The target is the minor tail protein: MTHPDTDPDNPVNAMNGDEFPLPAVLTVLVGSNDRPFCTLGNLYRILGFLLKDRSVDPDDPDARGIPRAELIDEAIDVCRPWIVKQRPDLAVVAKTRATTDTGILSWIAEQESRFGATVTLAPLPKGGSK

The starting nanobody, numbered sequentially along its chain: EVQVVESGGGLVQPGGSLRLSCAASGFSSTVRIFFMAWYRQAPGNQHERVAIIFGRGKAFYRDSVKGRFTISRDNAKNTGYLQMNSLKSEDTAVYYCATEVYDPLDYGNFLHNWGQGTQVTVSS

A model of the two together, with the target as the first chain:
Amino acid sequence: MTHPDTDPDNPVNAMNGDEFPLPAVLTVLVGSNDRPFCTLGNLYRILGFLLKDRSVDPDDPDARGIPRAELIDEAIDVCRPWIVKQRPDLAVVAKTRATTDTGILSWIAEQESRFGATVTLAPLPKGGSK
Amino acid sequence: EVQVVESGGGLVQPGGSLRLSCAASGFSSTVRIFFMAWYRQAPGNQHERVAIIFGRGKAFYRDSVKGRFTISRDNAKNTGYLQMNSLKSEDTAVYYCATEVYDPLDYGNFLHNWGQGTQVTVSS
């Protein structure tokens, strides 16, 4: 008999994920804090969601959620492989060569036609000590 | 098995210097270090974080050690360092290295690890 908390078909387990706009996901995959494909608010929100069980605040080790601005690229490095693990089909996306706003928007629209406008992601699992 | 080993502690006079090392080992080649941090604990006190360094080299320090201590890491050797200059008697403590690591191939092994500590004693 499976306890409801560990049942993979339990709606609570399905509700652990959230939806994010593809441009925010692409920023983590092939962008950066200095080269976002979305608003910085959306970038901080996806990183805060993915890292919600981690402290990235050096002045408050119990704080979780949205990383400090100076640690955004560190957070991207941690989260990038986690997104690829959940959506391996997105691993084929190459860094855009576009340098203009119009070129970037066109590239984003191309990726949206390939992969959909949103991506459902779960947060990083809780870590432990050994 | 993942292991963290501190070294470089000892007895030093006020104003002296020590360099602590934190060697992380026992993990697969896919494991990455998210951060290394140094904590210290004097008898009767709680642990306090002295310095922390993240994977791209950004470092943060406790106010009482700013300008005197420098944290660094050598990613090729999976080793972190704490250079302690201008040591004072209030720096006397057991110093612990802590790491947080993750494995991109198995995020269930996302681990926070502590060493056994190295004693630093500052006295004349």
């Amino acid at each position: 008999m499976t306890h409801p908390d560990t049942d993979p078909d339990n709606p609570v387990n399905a509700m652990n994920g959230d939806e994010f706009p593809l441009p925010a996901v692409l920023t983590v995959l092939v962008g950066s804090n200095d080269r976002p494909f979305c608003t910085l608010g959306n970038l901080y929100r996806i990183l805060g969601f993915l890292l919600k069980d981690r402290s990235v605040d050096p002045d408050d080790p119990d704080a979780r959620g949205i990383p400090r601005a100076e640690l955004i690229d560190e957070a991207i490095d941690v989260c990038r492989p986690w997104i690829v693990k959940q959506r391996p089909d997105l691993a084929v996306v190459a860094k855009t060569r576009a340098t203009t706003d119009t070129g970037i928007l066109s590239w984003i629209a191309e990726q949206e036609s390939r992969f959909g406008a949103t991506v459902t992601l779960a947060p990083l699992p809780k870590g432990g000590s050994k | 098995e993942v292991q963290v080993v501190e070294s470089g502690g000892g007895l030093v006079q006020p104003g002296g210097s020590l360099r602590l090392s934190c060697a992380a080992s026992g993990f697969s080649s896919t494991v990455r270090i998210f951060f290394m941090a140094w904590y210290r604990q004097a008898p009767g006190n709680q642990h306090e974080r002295v310095a922390i360094i993240f994977g791209r080299g950004k470092a943060f320090y406790r106010d009482s050690v700013k300008g005197r201590f420098t944290i660094s890491r050598d990613n090729a050797k999976n080793t972190g360092y704490l250079q302690m200059n201008s040591l004072k008697s209030e720096d006397t403590a057991v110093y612990y290295c802590a790491t947080e690591v993750y494995d991109p191939l198995d995020y269930g092994n996302f681990l926070h690890n502590w060493g056994q500590g190295t004693q630093v004693t500052v006295s004349s």

Every structure and binding effect described here is predicted by computation, not measured.

## Mutant 1: F110W

The binder's F110, in CDR3, rests against target R54, V78 and L124 and shares a backbone hydrogen bond with G128. What does tryptophan do here?

Predicted binding is greatly improved, and this mutant becomes the working design. W110 keeps only the R54 and V78 contacts, while target R54 trades a salt bridge with binder E100 for a hydrogen bond to binder Y107's backbone. The larger ring may cover this patch better, though the contacts alone do not explain the gain.

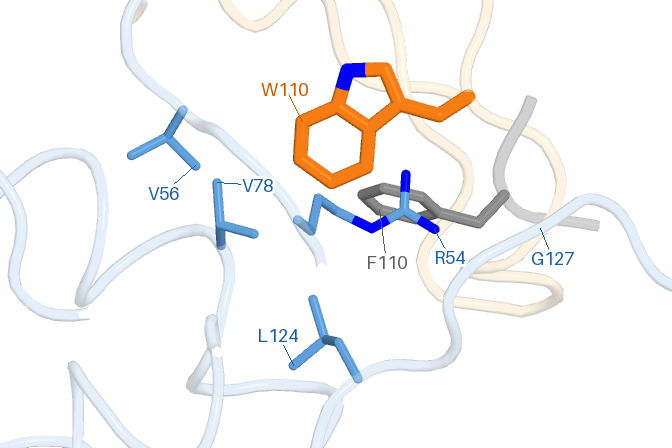
F110W near target R54, V78 and L124, with the old side chain gray, the new one orange and target residues blue. Each close-up shows one of several predicted models, with close polar atoms joined by dashes; only those that persist from model to model count as bonds in the text.

## Mutant 2: R56N and G108D

Binder R56, in CDR2, touches target D73 and E74 and forms a salt bridge with D77. In CDR3, G108 hydrogen-bonds to target G128, backbone to backbone. How do asparagine and aspartate compare?

They are predicted to weaken binding sharply and are dropped. N56 contacts only target E74, while D108 keeps the backbone bond and meets target P125. Losing the salt bridge is a plausible cause, but neither swap is tested alone.

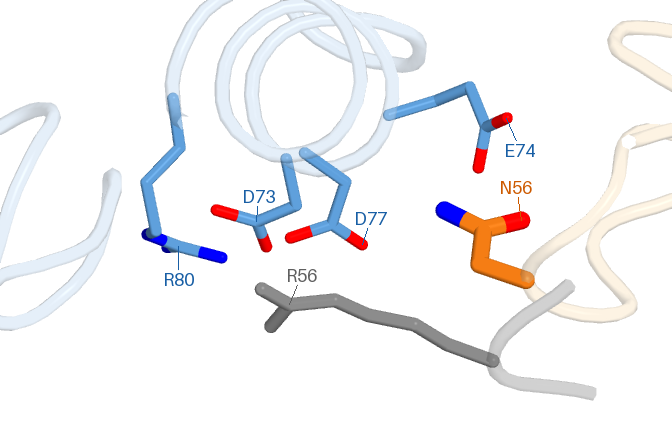
R56N beside target D73, E74, D77 and R80.

## Mutant 3: Y102I and Y107F

In CDR3, Y102 lies against target V78. Binder Y107 touches target P81, W82, L124 and P125 and hydrogen-bonds to the V78 and W82 backbones. What follows from replacing both tyrosines?

The mutant severely underperforms in silico and is discarded. It cannot be placed reliably on the target, so its contacts are unknown. Isoleucine removes an aromatic ring and phenylalanine a hydrogen-bonding hydroxyl, and either loss could matter.

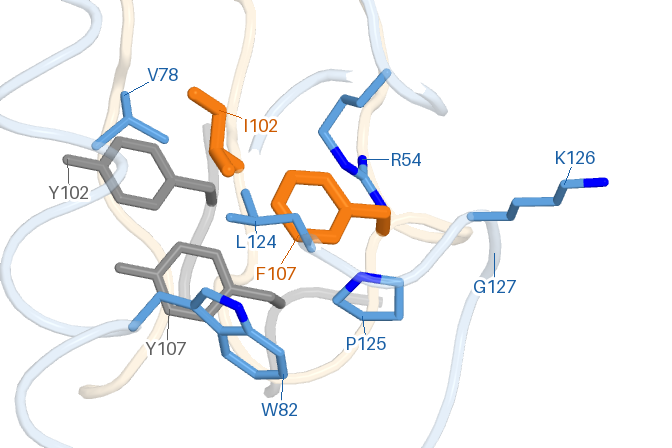
Y102I and Y107F laid onto the earlier design's pose, near target V78, W82, L124 and P125.

## Mutant 4: F60K and Y102L

Binder F60, in CDR2, touches target E70, and binder Y102 touches target V78. What if they become lysine and leucine?

Predicted binding is greatly reduced, so neither is kept. No dependable complex emerges to show whether lysine pairs with the acidic E70, and either lost ring might be responsible.

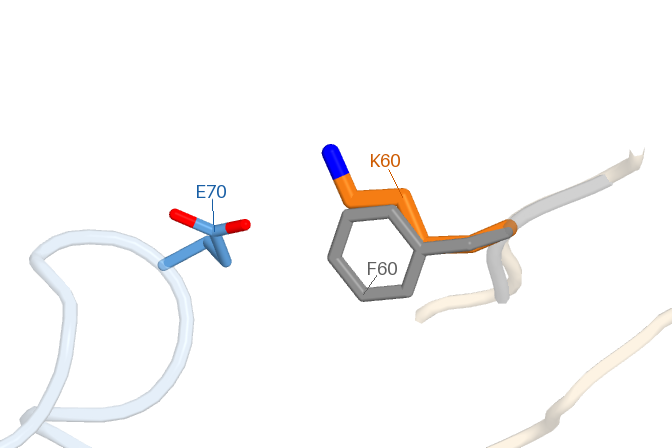
F60K laid onto the earlier design's pose, beside target E70.

## Mutant 5: F34L and Y102L

In CDR1, F34 contacts target V56, E74 and V78, sharing V78 with binder Y102. How does leucine at both positions fare?

The pair is predicted to be very harmful and is set aside, its binding geometry uncertain. Smaller side chains may leave target V78 poorly covered, but this mutant cannot assign the blame.

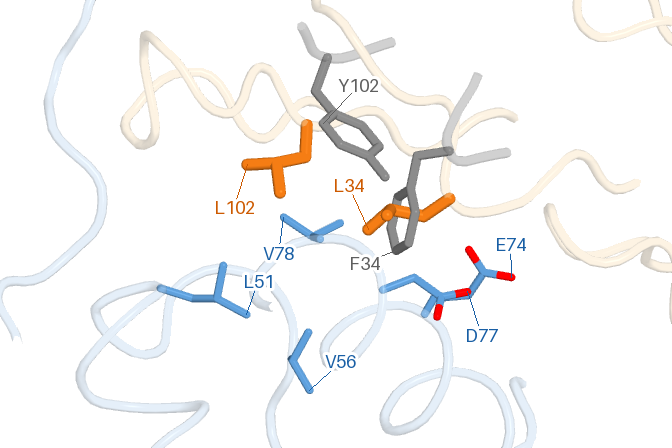
F34L and Y102L around target V56, E74 and V78.

## Mutant 6: G55R and K58R

In CDR2, G55 grazes target E74, while K58 leans on target E70 and hydrogen-bonds to its backbone. What happens with arginine at each?

The mutant outperforms the working design in silico and replaces it. R55's backbone hydrogen-bonds to E74, and R58 still touches E70 without the hydrogen bond. Extra positive charge may suit this acidic stretch, although neither arginine forms a salt bridge.

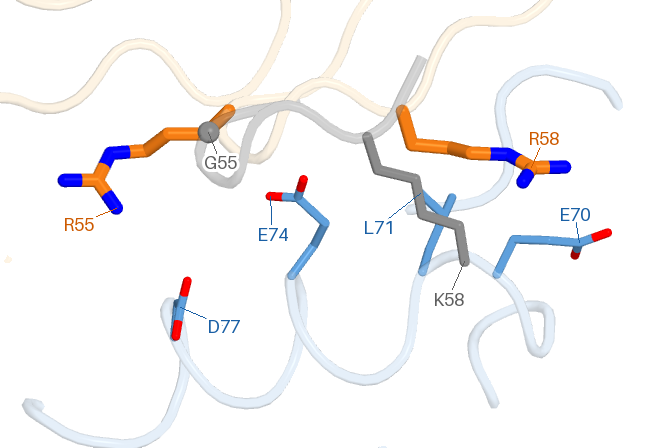
G55R and K58R with target E70, L71, E74 and D77.

## Mutant 7: F60E

Binder F60 now sits against target P58 and R68. What is the effect of glutamate?

Predicted binding is essentially unchanged, and F60 stays. E60 forms a salt bridge with target R68 but approaches the like-charged D59, and binder framework residue R49 loses its hold on target P58. These effects may cancel.

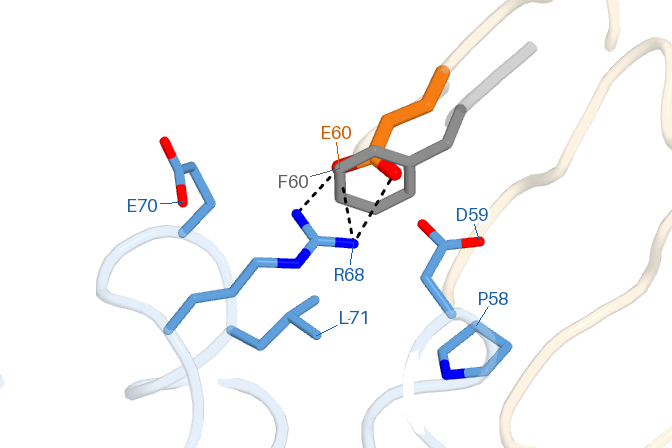
F60E among target P58, D59 and R68.

## Mutant 8: G108L

Binder G108 only brushes target P125 and the stretch from G128 to K130. What does a leucine side chain bring?

It is predicted to impair binding and is not retained. L108 settles against P125, but amid other shifts binder R49 loses a salt bridge to target D59, and binder F54 leaves target P58. A branched, nonpolar side chain here may nudge the binder into a poorer fit.

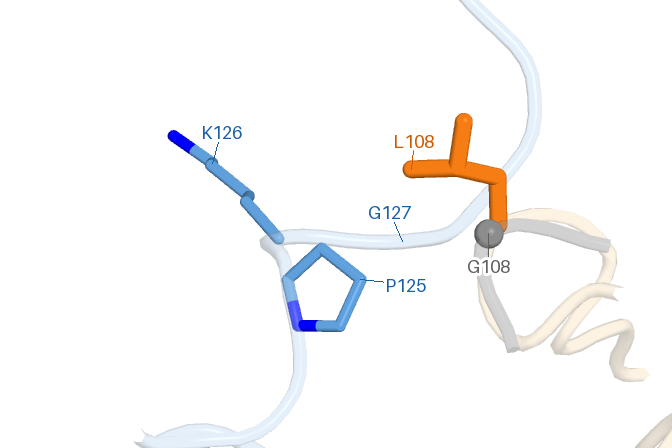
G108L near target P125, K126 and G127.

## Mutant 9: F34L

Binder F34 touches target V56 and V78. How does leucine behave with binder Y102 left in place?

The swap is predicted to strengthen binding and joins the working design. L34 touches just V56, but binder F35 reaches target P58, binder Y39 hydrogen-bonds to target D59, and binder R49 leaves P58 for a salt bridge with target D57. The smaller side chain may let the binder reseat against this loop. That casts suspicion on Y102L in mutant 5.

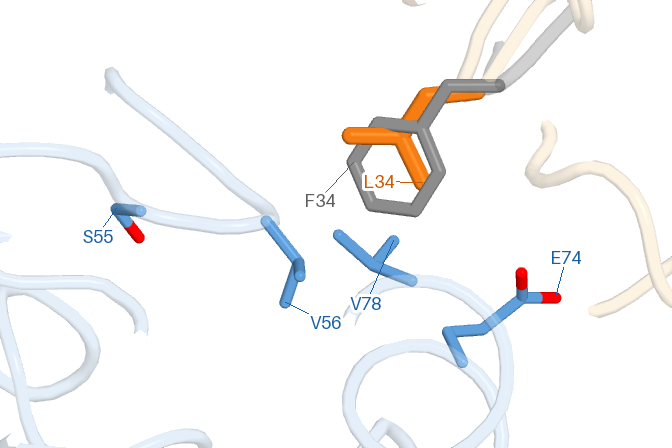
F34L beside target V56, E74 and V78.

## Mutant 10: Y102L

Binder Y102 still rests on target V78. What does leucine do as the only swap?

Predicted binding is drastically reduced, with no trustworthy placement on the target, so tyrosine remains. Hydrophobic character alone seems insufficient here, and this swap could account for mutants 4 and 5.

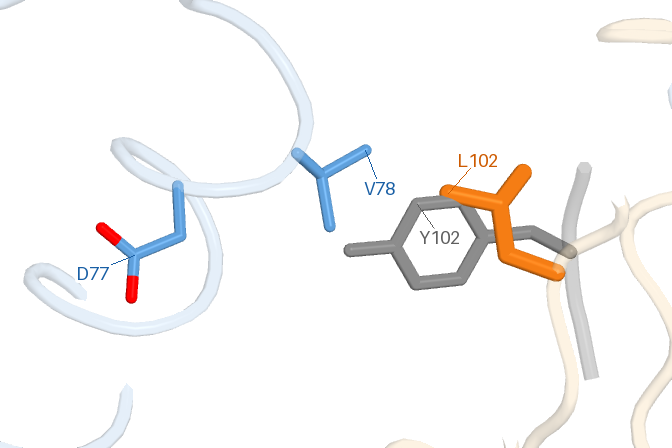
Y102L next to target D77 and V78.

## Mutant 11: R32K and R58N

In CDR1, R32 hydrogen-bonds to the backbone of target D77, while binder R58 touches target E70. What changes with lysine and asparagine?

Together they are predicted to be harmless but no better, and the working design stands. K32 has no lasting target contact, whereas N58 hydrogen-bonds to target E74 and the E70 backbone. The new bonds may offset the lost one.

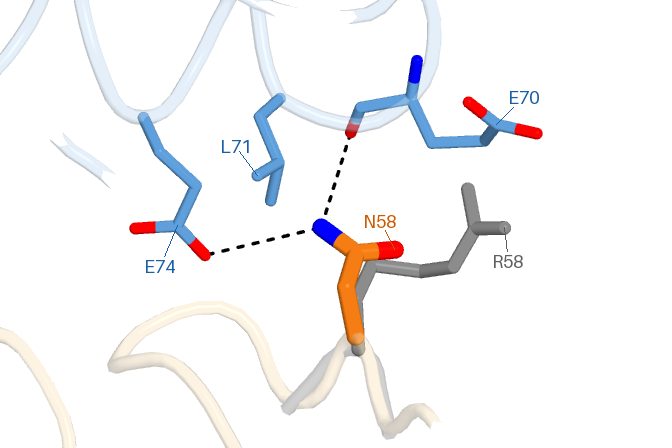
R58N with target E70, L71 and E74.

## Mutant 12: Y102V

How does valine compare with binder Y102 as a partner for target V78?

It is predicted to impair binding severely and is rejected. No reliable complex is modelled, as with leucine and isoleucine here. The pattern suggests a need for tyrosine's reach or flat ring, though its hydroxyl is not tested separately.

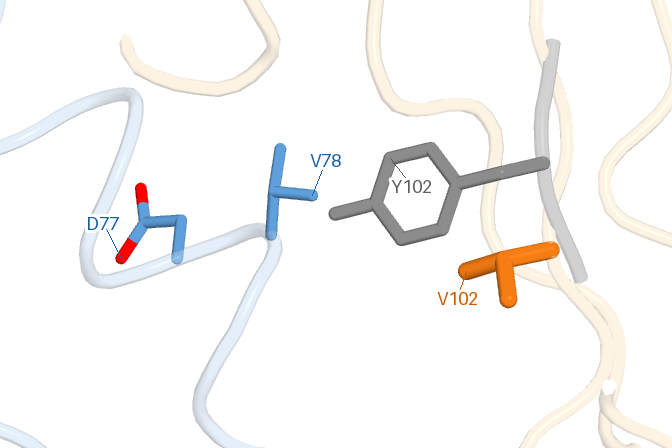
Y102V next to target D77 and V78.

## Mutant 13: R58K and G108Q

Binder R58 contacts target E70, and binder G108 shares a backbone hydrogen bond with target G128. What comes of lysine and glutamine?

The pair is predicted to be helpful and is carried forward. K58 stays on E70, Q108 exchanges the backbone bond for contact with target P125, and binder I52 and F54 meet target P58. Aspartate and leucine also reach P125, so that contact alone cannot explain the result. A neutral, polar side chain may fit better, but its effect cannot be separated from that of R58K.

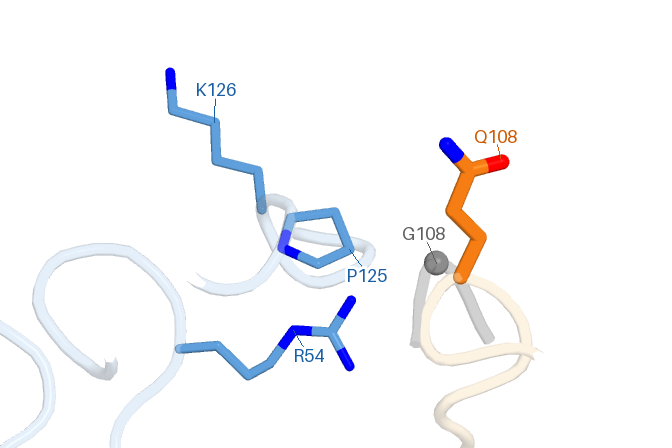
G108Q near target R54, P125 and K126.

## Mutant 14: L34H and Y107D

Binder L34 touches target V56, while binder Y107 nestles among target P81, W82, L124 and P125 and hydrogen-bonds to the V78 backbone. How do histidine and aspartate fare?

This mutant underperforms by a wide margin in silico and is dropped. Its placement is unresolved. A short, charged aspartate probably suits the tyrosine's nonpolar surroundings poorly, though histidine may contribute.

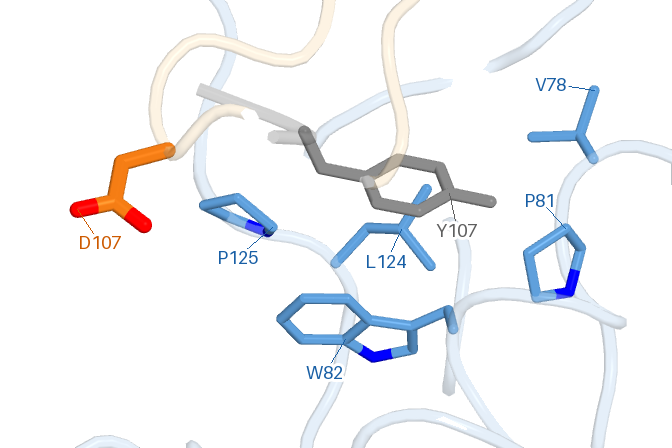
Y107D laid onto the earlier design's pose, among target V78, P81, W82, L124 and P125.

## Mutant 15: L34R and W110Q

Binder L34 meets target V56, and binder W110 covers target R54, V78 and L124. What results from arginine and glutamine?

The swaps are predicted to weaken binding greatly, and neither is adopted. With no credible bound arrangement, the cause is uncertain, but both put polar groups where the target offers mostly nonpolar surface.

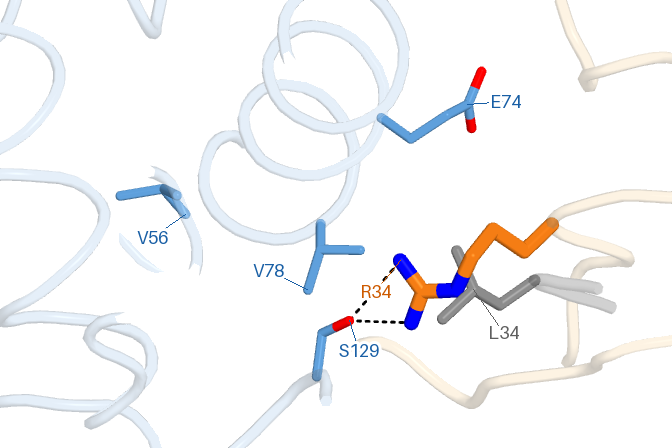
L34R near target V56, E74 and V78.

## What the predictions favor

The best design carries F34L, G55R, G108Q and F110W and far outperforms the start in silico: EVQVVESGGGLVQPGGSLRLSCAASGFSSTVRILFMAWYRQAPGNQHERVAIIFRRGKAFYRDSVKGRFTISRDNAKNTGYLQMNSLKSEDTAVYYCATEVYDPLDYQNWLHNWGQGTQVTVSS

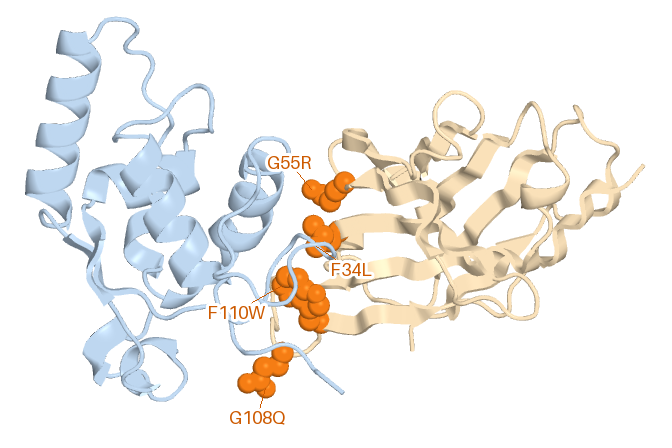
The final complex, with the target pale blue, the binder pale orange and side chains that differ from the start as orange spheres.

The predictions favor an aromatic CDR3: Y102 on target V78, Y107 among target P81, W82, L124 and P125, and W110 across target R54, V78 and L124. Single swaps support Y102 and W110, while the case for Y107 rests on its contacts and on paired swaps.

They also favor a positively charged CDR2, with R55, R56 and K58 facing the target's acidic stretch from E70 to D77. Binder position 34 does better with leucine than phenylalanine against target V56, and binder F35, I52 and F54 supply nonpolar contact with target P58. Binder position 60 tolerates glutamate, and position 108 accommodates glutamine.

The clearest things to avoid in the binder are aliphatic replacements for Y102 and leucine at 108. Paired swaps also argue, less firmly, against giving up the R56 salt bridge or exchanging the rings at 107 and 110 for smaller polar side chains.